A tryptophan in a loop near the end of the chain is the most distinctive residue of this site, on a bacterial protein with a transthyretin/hydroxyisourate hydrolase domain. The binder is a helical miniprotein of 66 residues. Every structure here is modelled, and every effect on binding is a computed judgement of the interface, not a measurement.

Target: MPIISSHILDSVNGCHAAGIRVACSRLQPSGDREKVTDTQADESGRITITVDTTQDAQGTRYELVFFTREYFSQRPDNDHTKPTSPVNESVVHLDLSSVSERCHVPMMISPHSYSLWWSGGNH

Starting binder: SEVEEKIYKVLEELKKIVSPERYKKLMEIVEEYIGQGEEGEKFILEFLKPVLKYNKEKLEKKLLNN

Here is the predicted structure of the unmutated complex.
Amino acid sequence: MPIISSHILDSVNGCHAAGIRVACSRLQPSGDREKVTDTQADESGRITITVDTTQDAQGTRYELVFFTREYFSQRPDNDHTKPTSPVNESVVHLDLSSVSERCHVPMMISPHSYSLWWSGGNH
Amino acid sequence: SEVEEKIYKVLEELKKIVSPERYKKLMEIVEEYIGQGEEGEKFILEFLKPVLKYNKEKLEKKLLNN
Repeated sequence: MPIISSHILDSVNGCHAAGIRVACSRLQPSGDREKVTDTQADESGRITITVDTTQDAQGTRYELVFFTREYFSQRPDNDHTKPTSPVNESVVHLDLSSVSERCHVPMMISPHSYSLWWSGGNH
Repeated sequence: SEVEEKIYKVLEELKKIVSPERYKKLMEIVEEYIGQGEEGEKFILEFLKPVLKYNKEKLEKKLLNN
């Protein structure tokens, strides 16, 4: 059963994005959607999601939703005088069909941008 | 490596403007990526660049407001 993992880093504060909400859903090619989990990154800014792909149809995708605006709105350094970003969440779709053990996708976030990376290795 | 050298140059600038406690936490994050391959090192370098930018802007605002 493959693992989706991430390490979410807060580029504004130079720290782990501890407690950011992350939701994972299975998207079938039919359009059907099933929630896999709704979780929060730990104190080290990390998530780990074990996925059962054994019954997946060809073309199945996995959606990660990172609740980036919620995370920044709750930060102690949040500047309430600045406009709220229209970017409510950051979304990525993953193809796990060739993944046997782990898909590690670290992310860096700010109110203005996000970047998701894939290294092909463990971190 | 050249990427690793750039990481340490950015960290050197950050050390000058952030607290020792914050610098220690940044180093703990960065150390997980050093020596783990070029893509991991590029990732952490791209993380550090905005960290440096935001801290420099914060410092500049404090200096101008005094």

The binder's second and third helices lie across the target's strands and loops, reaching from that tryptophan, W117, to the stretch from L9 to H16. Each mutant is built on the incumbent, the best design so far, and compared with it. Mutations are always in the binder.

## Positions 47 and 54

What does F47→R + Y54→V do, given that F47 rests on the target's L9, D10, S11, G14 and M108, and Y54 on its V12?

The mutant ranks far worse, and no reliable binding pose emerges. Arginine probably brings a charge where a ring fitted snugly, though the smaller valine may share the blame.

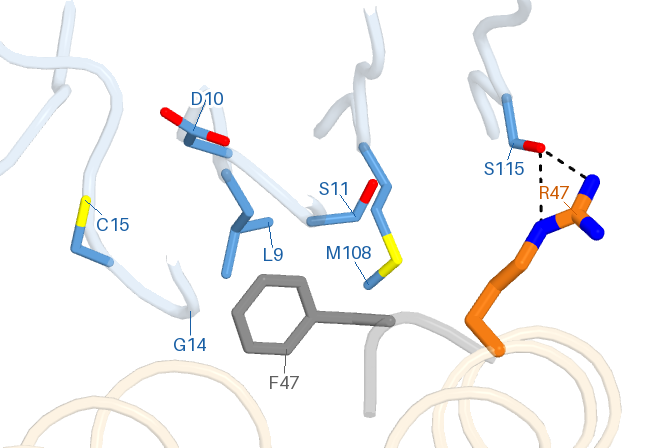
F47→R near the target's L9, S11, G14 and M108, with the old side chain gray, the new one orange and the target's residues blue. Each close-up shows one of several predicted models, with close polar atoms joined by dashes; only those that persist from model to model count as bonds in the text.

## Position 26

The binder's L26 touches just the target's G14, so how much does L26→A matter?

The predicted loss is large, and the model cannot place the binder with confidence. Glycine has no side chain, so leucine may supply the bulk needed to meet it, or help hold the binder's helices together.

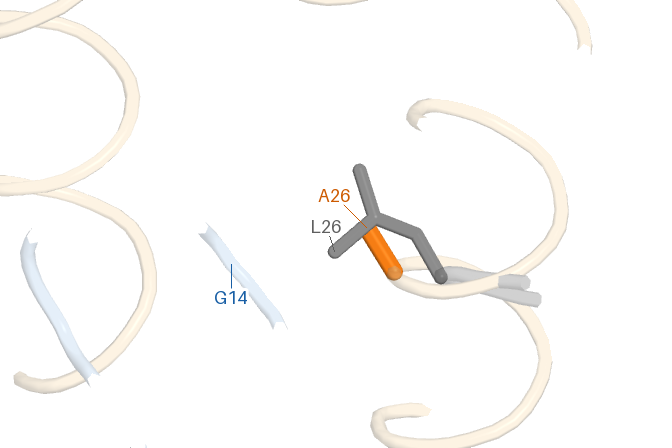
L26→A beside the target's G14.

## Positions 26 and 29

How does L26→E + I29→T fare, with L26 lying on the target's G14 and I29 on its L9, C15 and H16?

It ranks worse. E26 hydrogen-bonds to the target's H16, but T29 keeps only H16, and the pose shifts. The new bond apparently cannot repay the lost nonpolar packing.

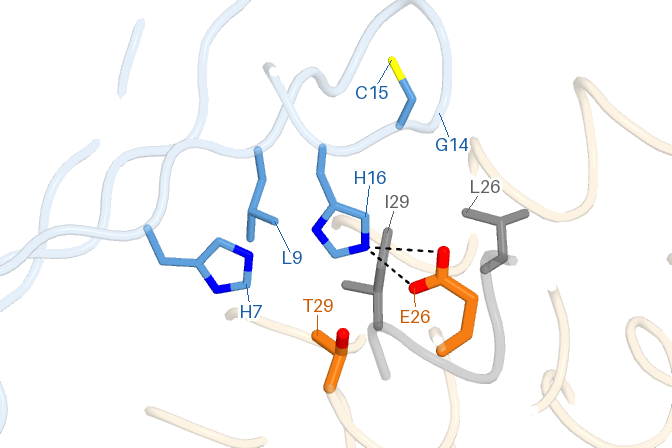
L26→E + I29→T near the target's L9, G14, C15 and H16.

## Positions 36, 47 and 54

Q36 grazes the target's H123, F47 covers its L9 and M108, and Y54 meets its V12. What comes of Q36→F + F47→Y + Y54→M?

The result is a predicted loss. F36 reaches the target's W117, S119 and H123, while Y47 keeps the old packing and hydrogen-bonds to the backbone of its D10 and C15. However, M54 only brushes S11 and V12, and the binder's V51 loses a backbone bond to S11. Those losses may outweigh the additions, but no mutation is tested separately.

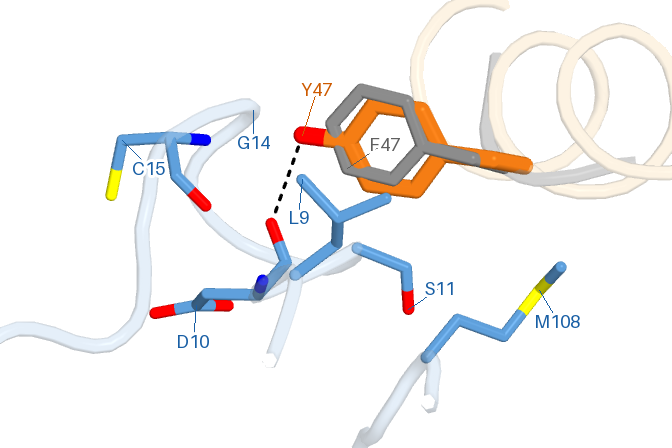
F47→Y among the target's L9, D10, C15 and M108.

## Positions 26 and 47

Both L26 and F47 press on the target's G14, and F47 also covers its L9, D10, S11 and M108. Where does L26→Q + F47→L land?

It ranks worse than the incumbent. Q26 hydrogen-bonds to the G14 backbone, but L47 retains only S11 and M108, and the binder's V51 comes away from the target. Leucine seems too small to replace the ring, although glutamine may also cost something.

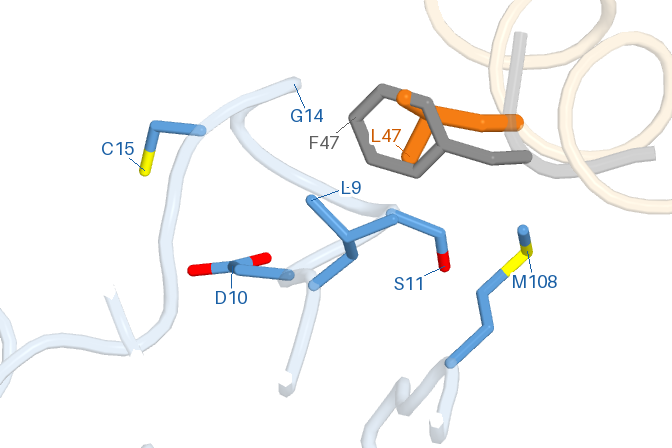
F47→L near the target's L9, S11, G14 and M108.

## Position 39

What follows from E39→G, which removes a side chain resting on the target's S119?

The mutant ranks better and becomes the incumbent. G39 itself only skims the target's W117, but the binder's Q36 now packs against that tryptophan and its Y33 against the target's P106. Removing the glutamate probably lets these neighbors settle closer.

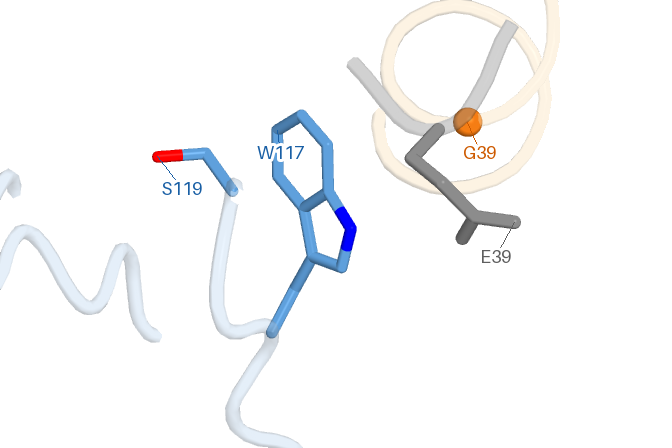
E39→G beside the target's W117 and S119.

## Position 46

Does E46→Q change anything where the glutamate leans on the target's M108?

The ranking holds about level, and the incumbent stays. Q46 makes the same contact, which suggests that the negative charge matters little here.

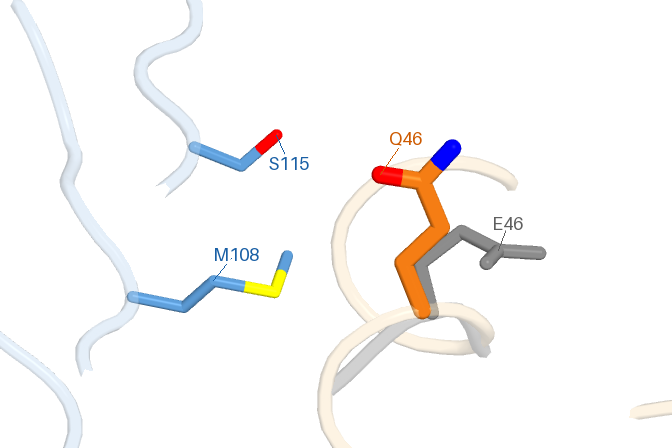
E46→Q near the target's M108 and S115.

## Position 29

I29 spans the target's L9, C15 and H16. What is the effect of I29→V, which removes one carbon?

It brings a large predicted loss. V29 touches only L9, so isoleucine's extra reach, or the fit it allows, appears important.

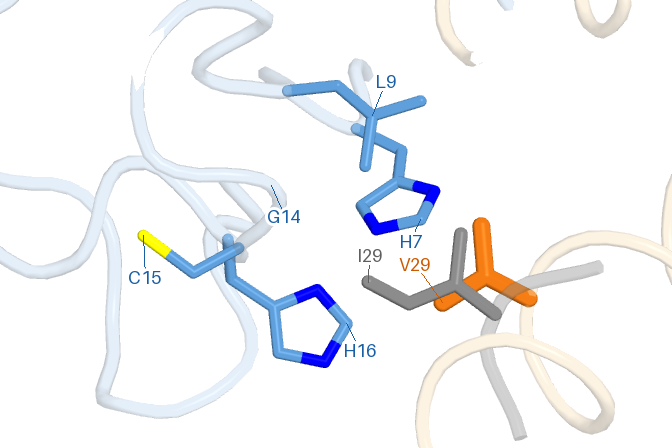
I29→V facing the target's L9, C15 and H16.

## Positions 29, 46 and 51

What about I29→V + E46→D + V51→T? I29 covers the target's L9, C15 and H16, E46 its M108, and V51 its S11 and G14.

This mutant ranks worse. V29 again keeps only L9, D46 stays on M108, and T51 adds a hydrogen bond to the S11 backbone. The drop is smaller than with I29→V alone, so the other mutations may partly compensate.

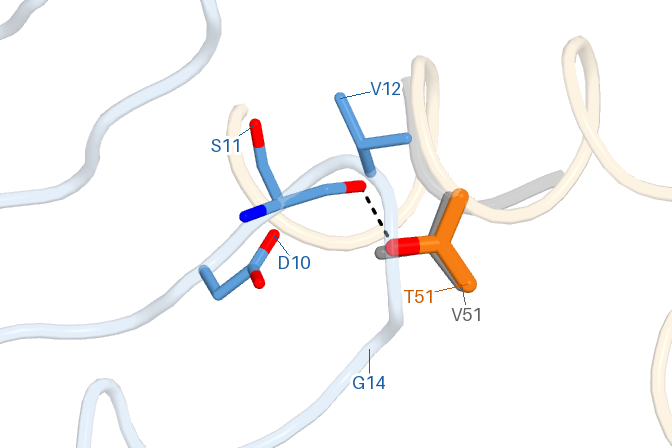
V51→T beside the target's S11, V12 and G14.

## Positions 50 and 58

P50 sits on the target's S11, and K58 only just reaches its D77. How does P50→E + K58→R compare?

It ranks far better and takes over as incumbent. R58 forms a salt bridge with D77, E50 has little contact, and the binder's Y54 now also packs on S11. Arginine's broad charged tip suits an aspartate, and replacing proline may relax the third helix. The two contributions cannot be separated.

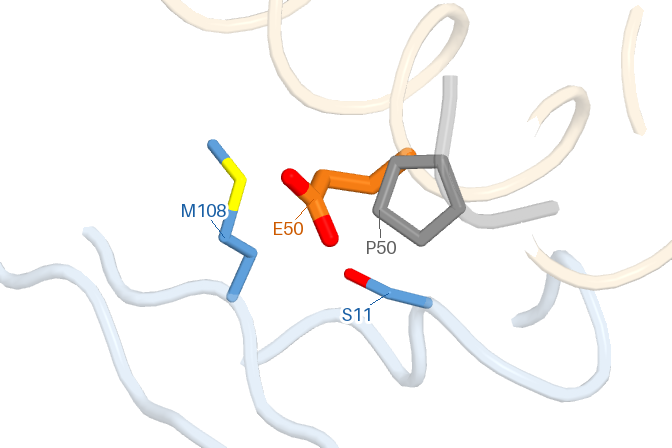
P50→E near the target's S11 and M108.

## Positions 54 and 58

Y54 now touches the target's S11, V12 and H112 and hydrogen-bonds to its S110, while R58 pairs with its D77. What happens with Y54→R + R58→L?

A predicted loss follows. R54 finds a salt bridge with the target's D79 but sits near its positive K82, and L58 makes no lasting contact. The new charge pair seems a poor trade for both the ring and the D77 bridge.

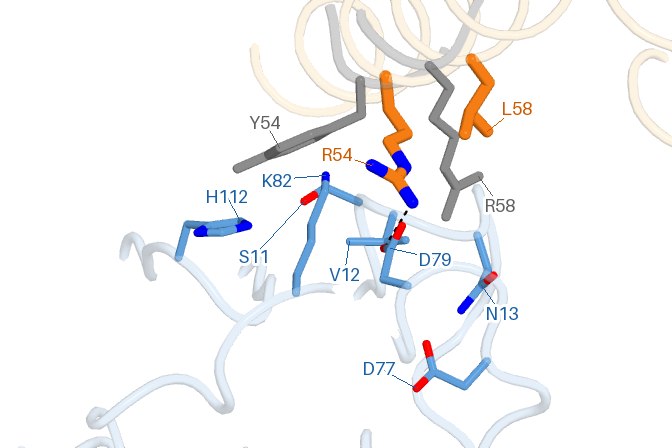
Y54→R + R58→L near the target's V12, D77, D79 and K82.

## Positions 29, 46 and 50

With I29 on the target's L9, C15 and H16, E46 now on its W117, and E50 grazing its S11 and M108, what does I29→V + E46→Y + E50→R bring?

The mutant ranks far worse. Y46 stays on W117, and R50 packs on M108 and hydrogen-bonds to the target's S113, but the binder's Y54 loses S11 and S110. Valine is a suspect from its earlier showing, yet here it keeps isoleucine's partners, so the contacts do not settle the cause.

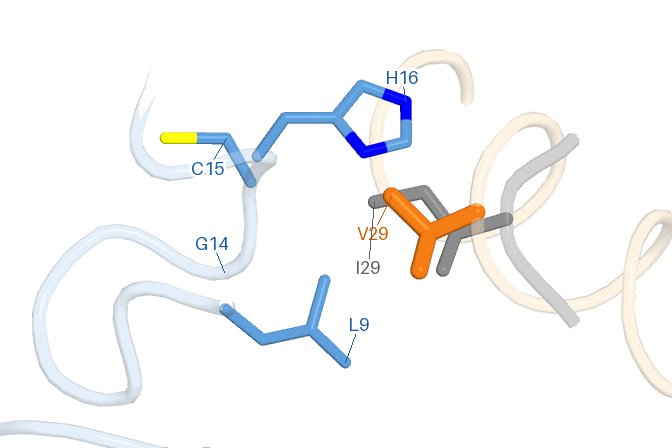
I29→V against the target's L9, C15 and H16.

## Position 25

K25 has no stable partner on the target. Does K25→T make a difference?

The ranking is essentially unchanged, so the incumbent remains. T25 touches the target's C15, while gains and losses elsewhere may cancel.

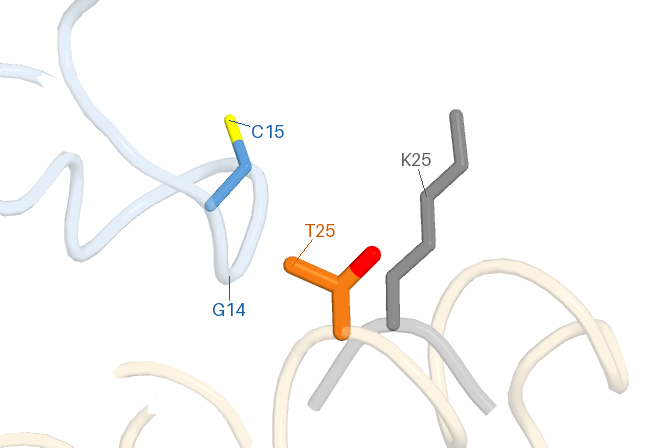
K25→T near the target's G14 and C15.

## Positions 25, 36 and 47

Neither K25 nor Q36 holds a steady contact in the incumbent, while F47 covers the target's L9, D10, S11, G14 and M108. How does K25→T + Q36→M + F47→Y turn out?

It gives a predicted gain and is the new incumbent. T25 hardly meets the target's H16, M36 lays its flexible nonpolar chain on W117, and Y47 adds hydrogen bonds to the D10 and C15 backbone without losing the ring's packing. K25→T alone was neutral, which points toward the other two. Still, Y47 made the same bonds in a mutant that ranked worse, so its share is uncertain.

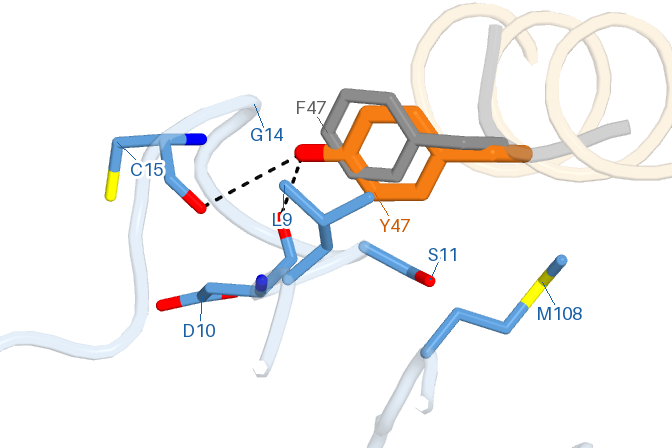
F47→Y beside the target's L9, D10, C15 and M108.

## Position 55

N55 hydrogen-bonds to the backbone of the target's V12. What does the longer amide of N55→Q do?

The two rank about even, and N55 is kept. Glutamine makes the same bond, so either length seems to serve.

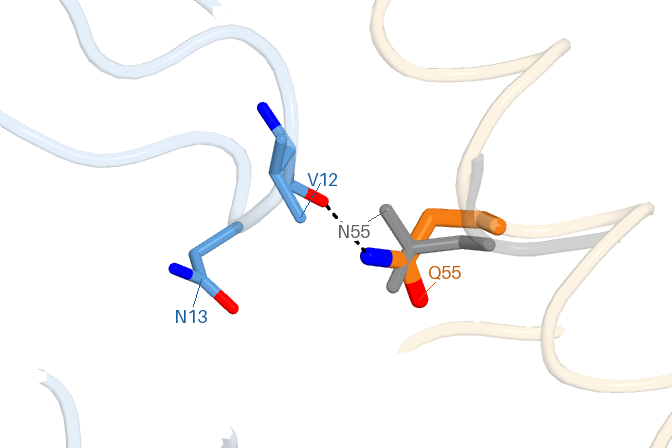
N55→Q near the target's V12 and N13.

## Position 10

The binder's V10, in its first helix, has no regular contact with the target. How does V10→T rank?

It comes out roughly the same and is not adopted. T10 makes no steady contact either, which probably explains the indifference.

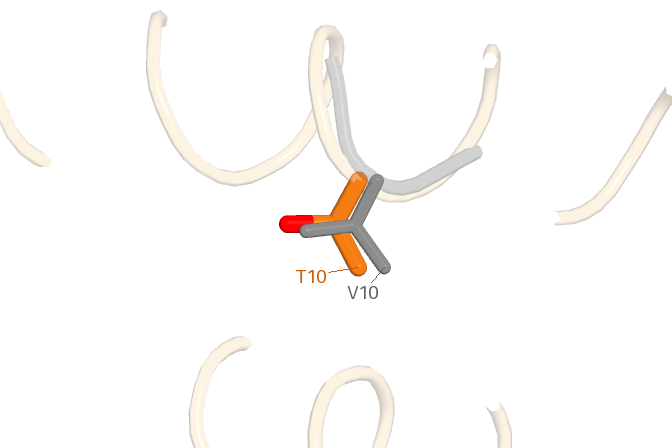
V10→T, with no target residue close enough to draw.

## Positions 40, 43 and 51

G40 skims the target's W117, F43 nestles among its P106, M107, M108 and W117, and V51 rests on its S11 and G14. What results from G40→R + F43→W + V51→Q?

The predicted loss is large, with no trustworthy pose. Every replacement is bigger, so crowding is plausible, though no single mutation can be blamed.

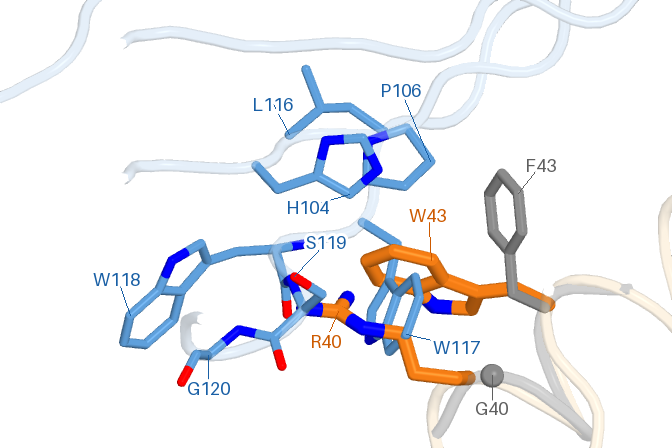
G40→R + F43→W laid onto the earlier design's pose, near the target's H104, P106 and W117.

## What the target asks of a binder

The best design carries K25→T + Q36→M + E39→G + F47→Y + P50→E + K58→R. It ranks far better than the start, and its modelled interface is confident.

Final binder: SEVEEKIYKVLEELKKIVSPERYKTLMEIVEEYIGMGEGGEKFILEYLKEVLKYNKERLEKKLLNN

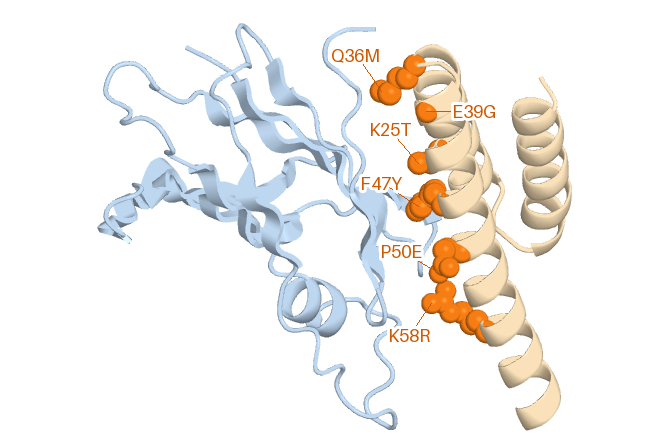
The whole final complex, with the target pale blue, the binder pale orange and the side chains that differ from the start as orange spheres.

The predictions favor a nonpolar core on the target's L9 to H16 stretch: leucine at binder position 26, isoleucine at 29, and an aromatic ring at 47, where tyrosine can also bond to the backbone. Around the target's W117, the favored design packs Y33, M36 and F43, with glycine at 39 apparently leaving room.

Polar contacts frame this core. The binder's Y54 bonds to the target's S110 and H112, an amide at 55 to the V12 backbone, and R58 pairs with D77, alongside glutamate in place of proline at 50. The binder's R22 and E32, never varied, hold the target's N13 and R46. Modest substitutions at binder positions 10, 25, 46 and 55 are tolerated.

The predictions argue most directly against shortening 26 or 29. With less certainty, because the mutations come in groups, they also disfavor making those positions polar, removing the rings at 47 or 54, and enlarging 40, 43 and 51 together.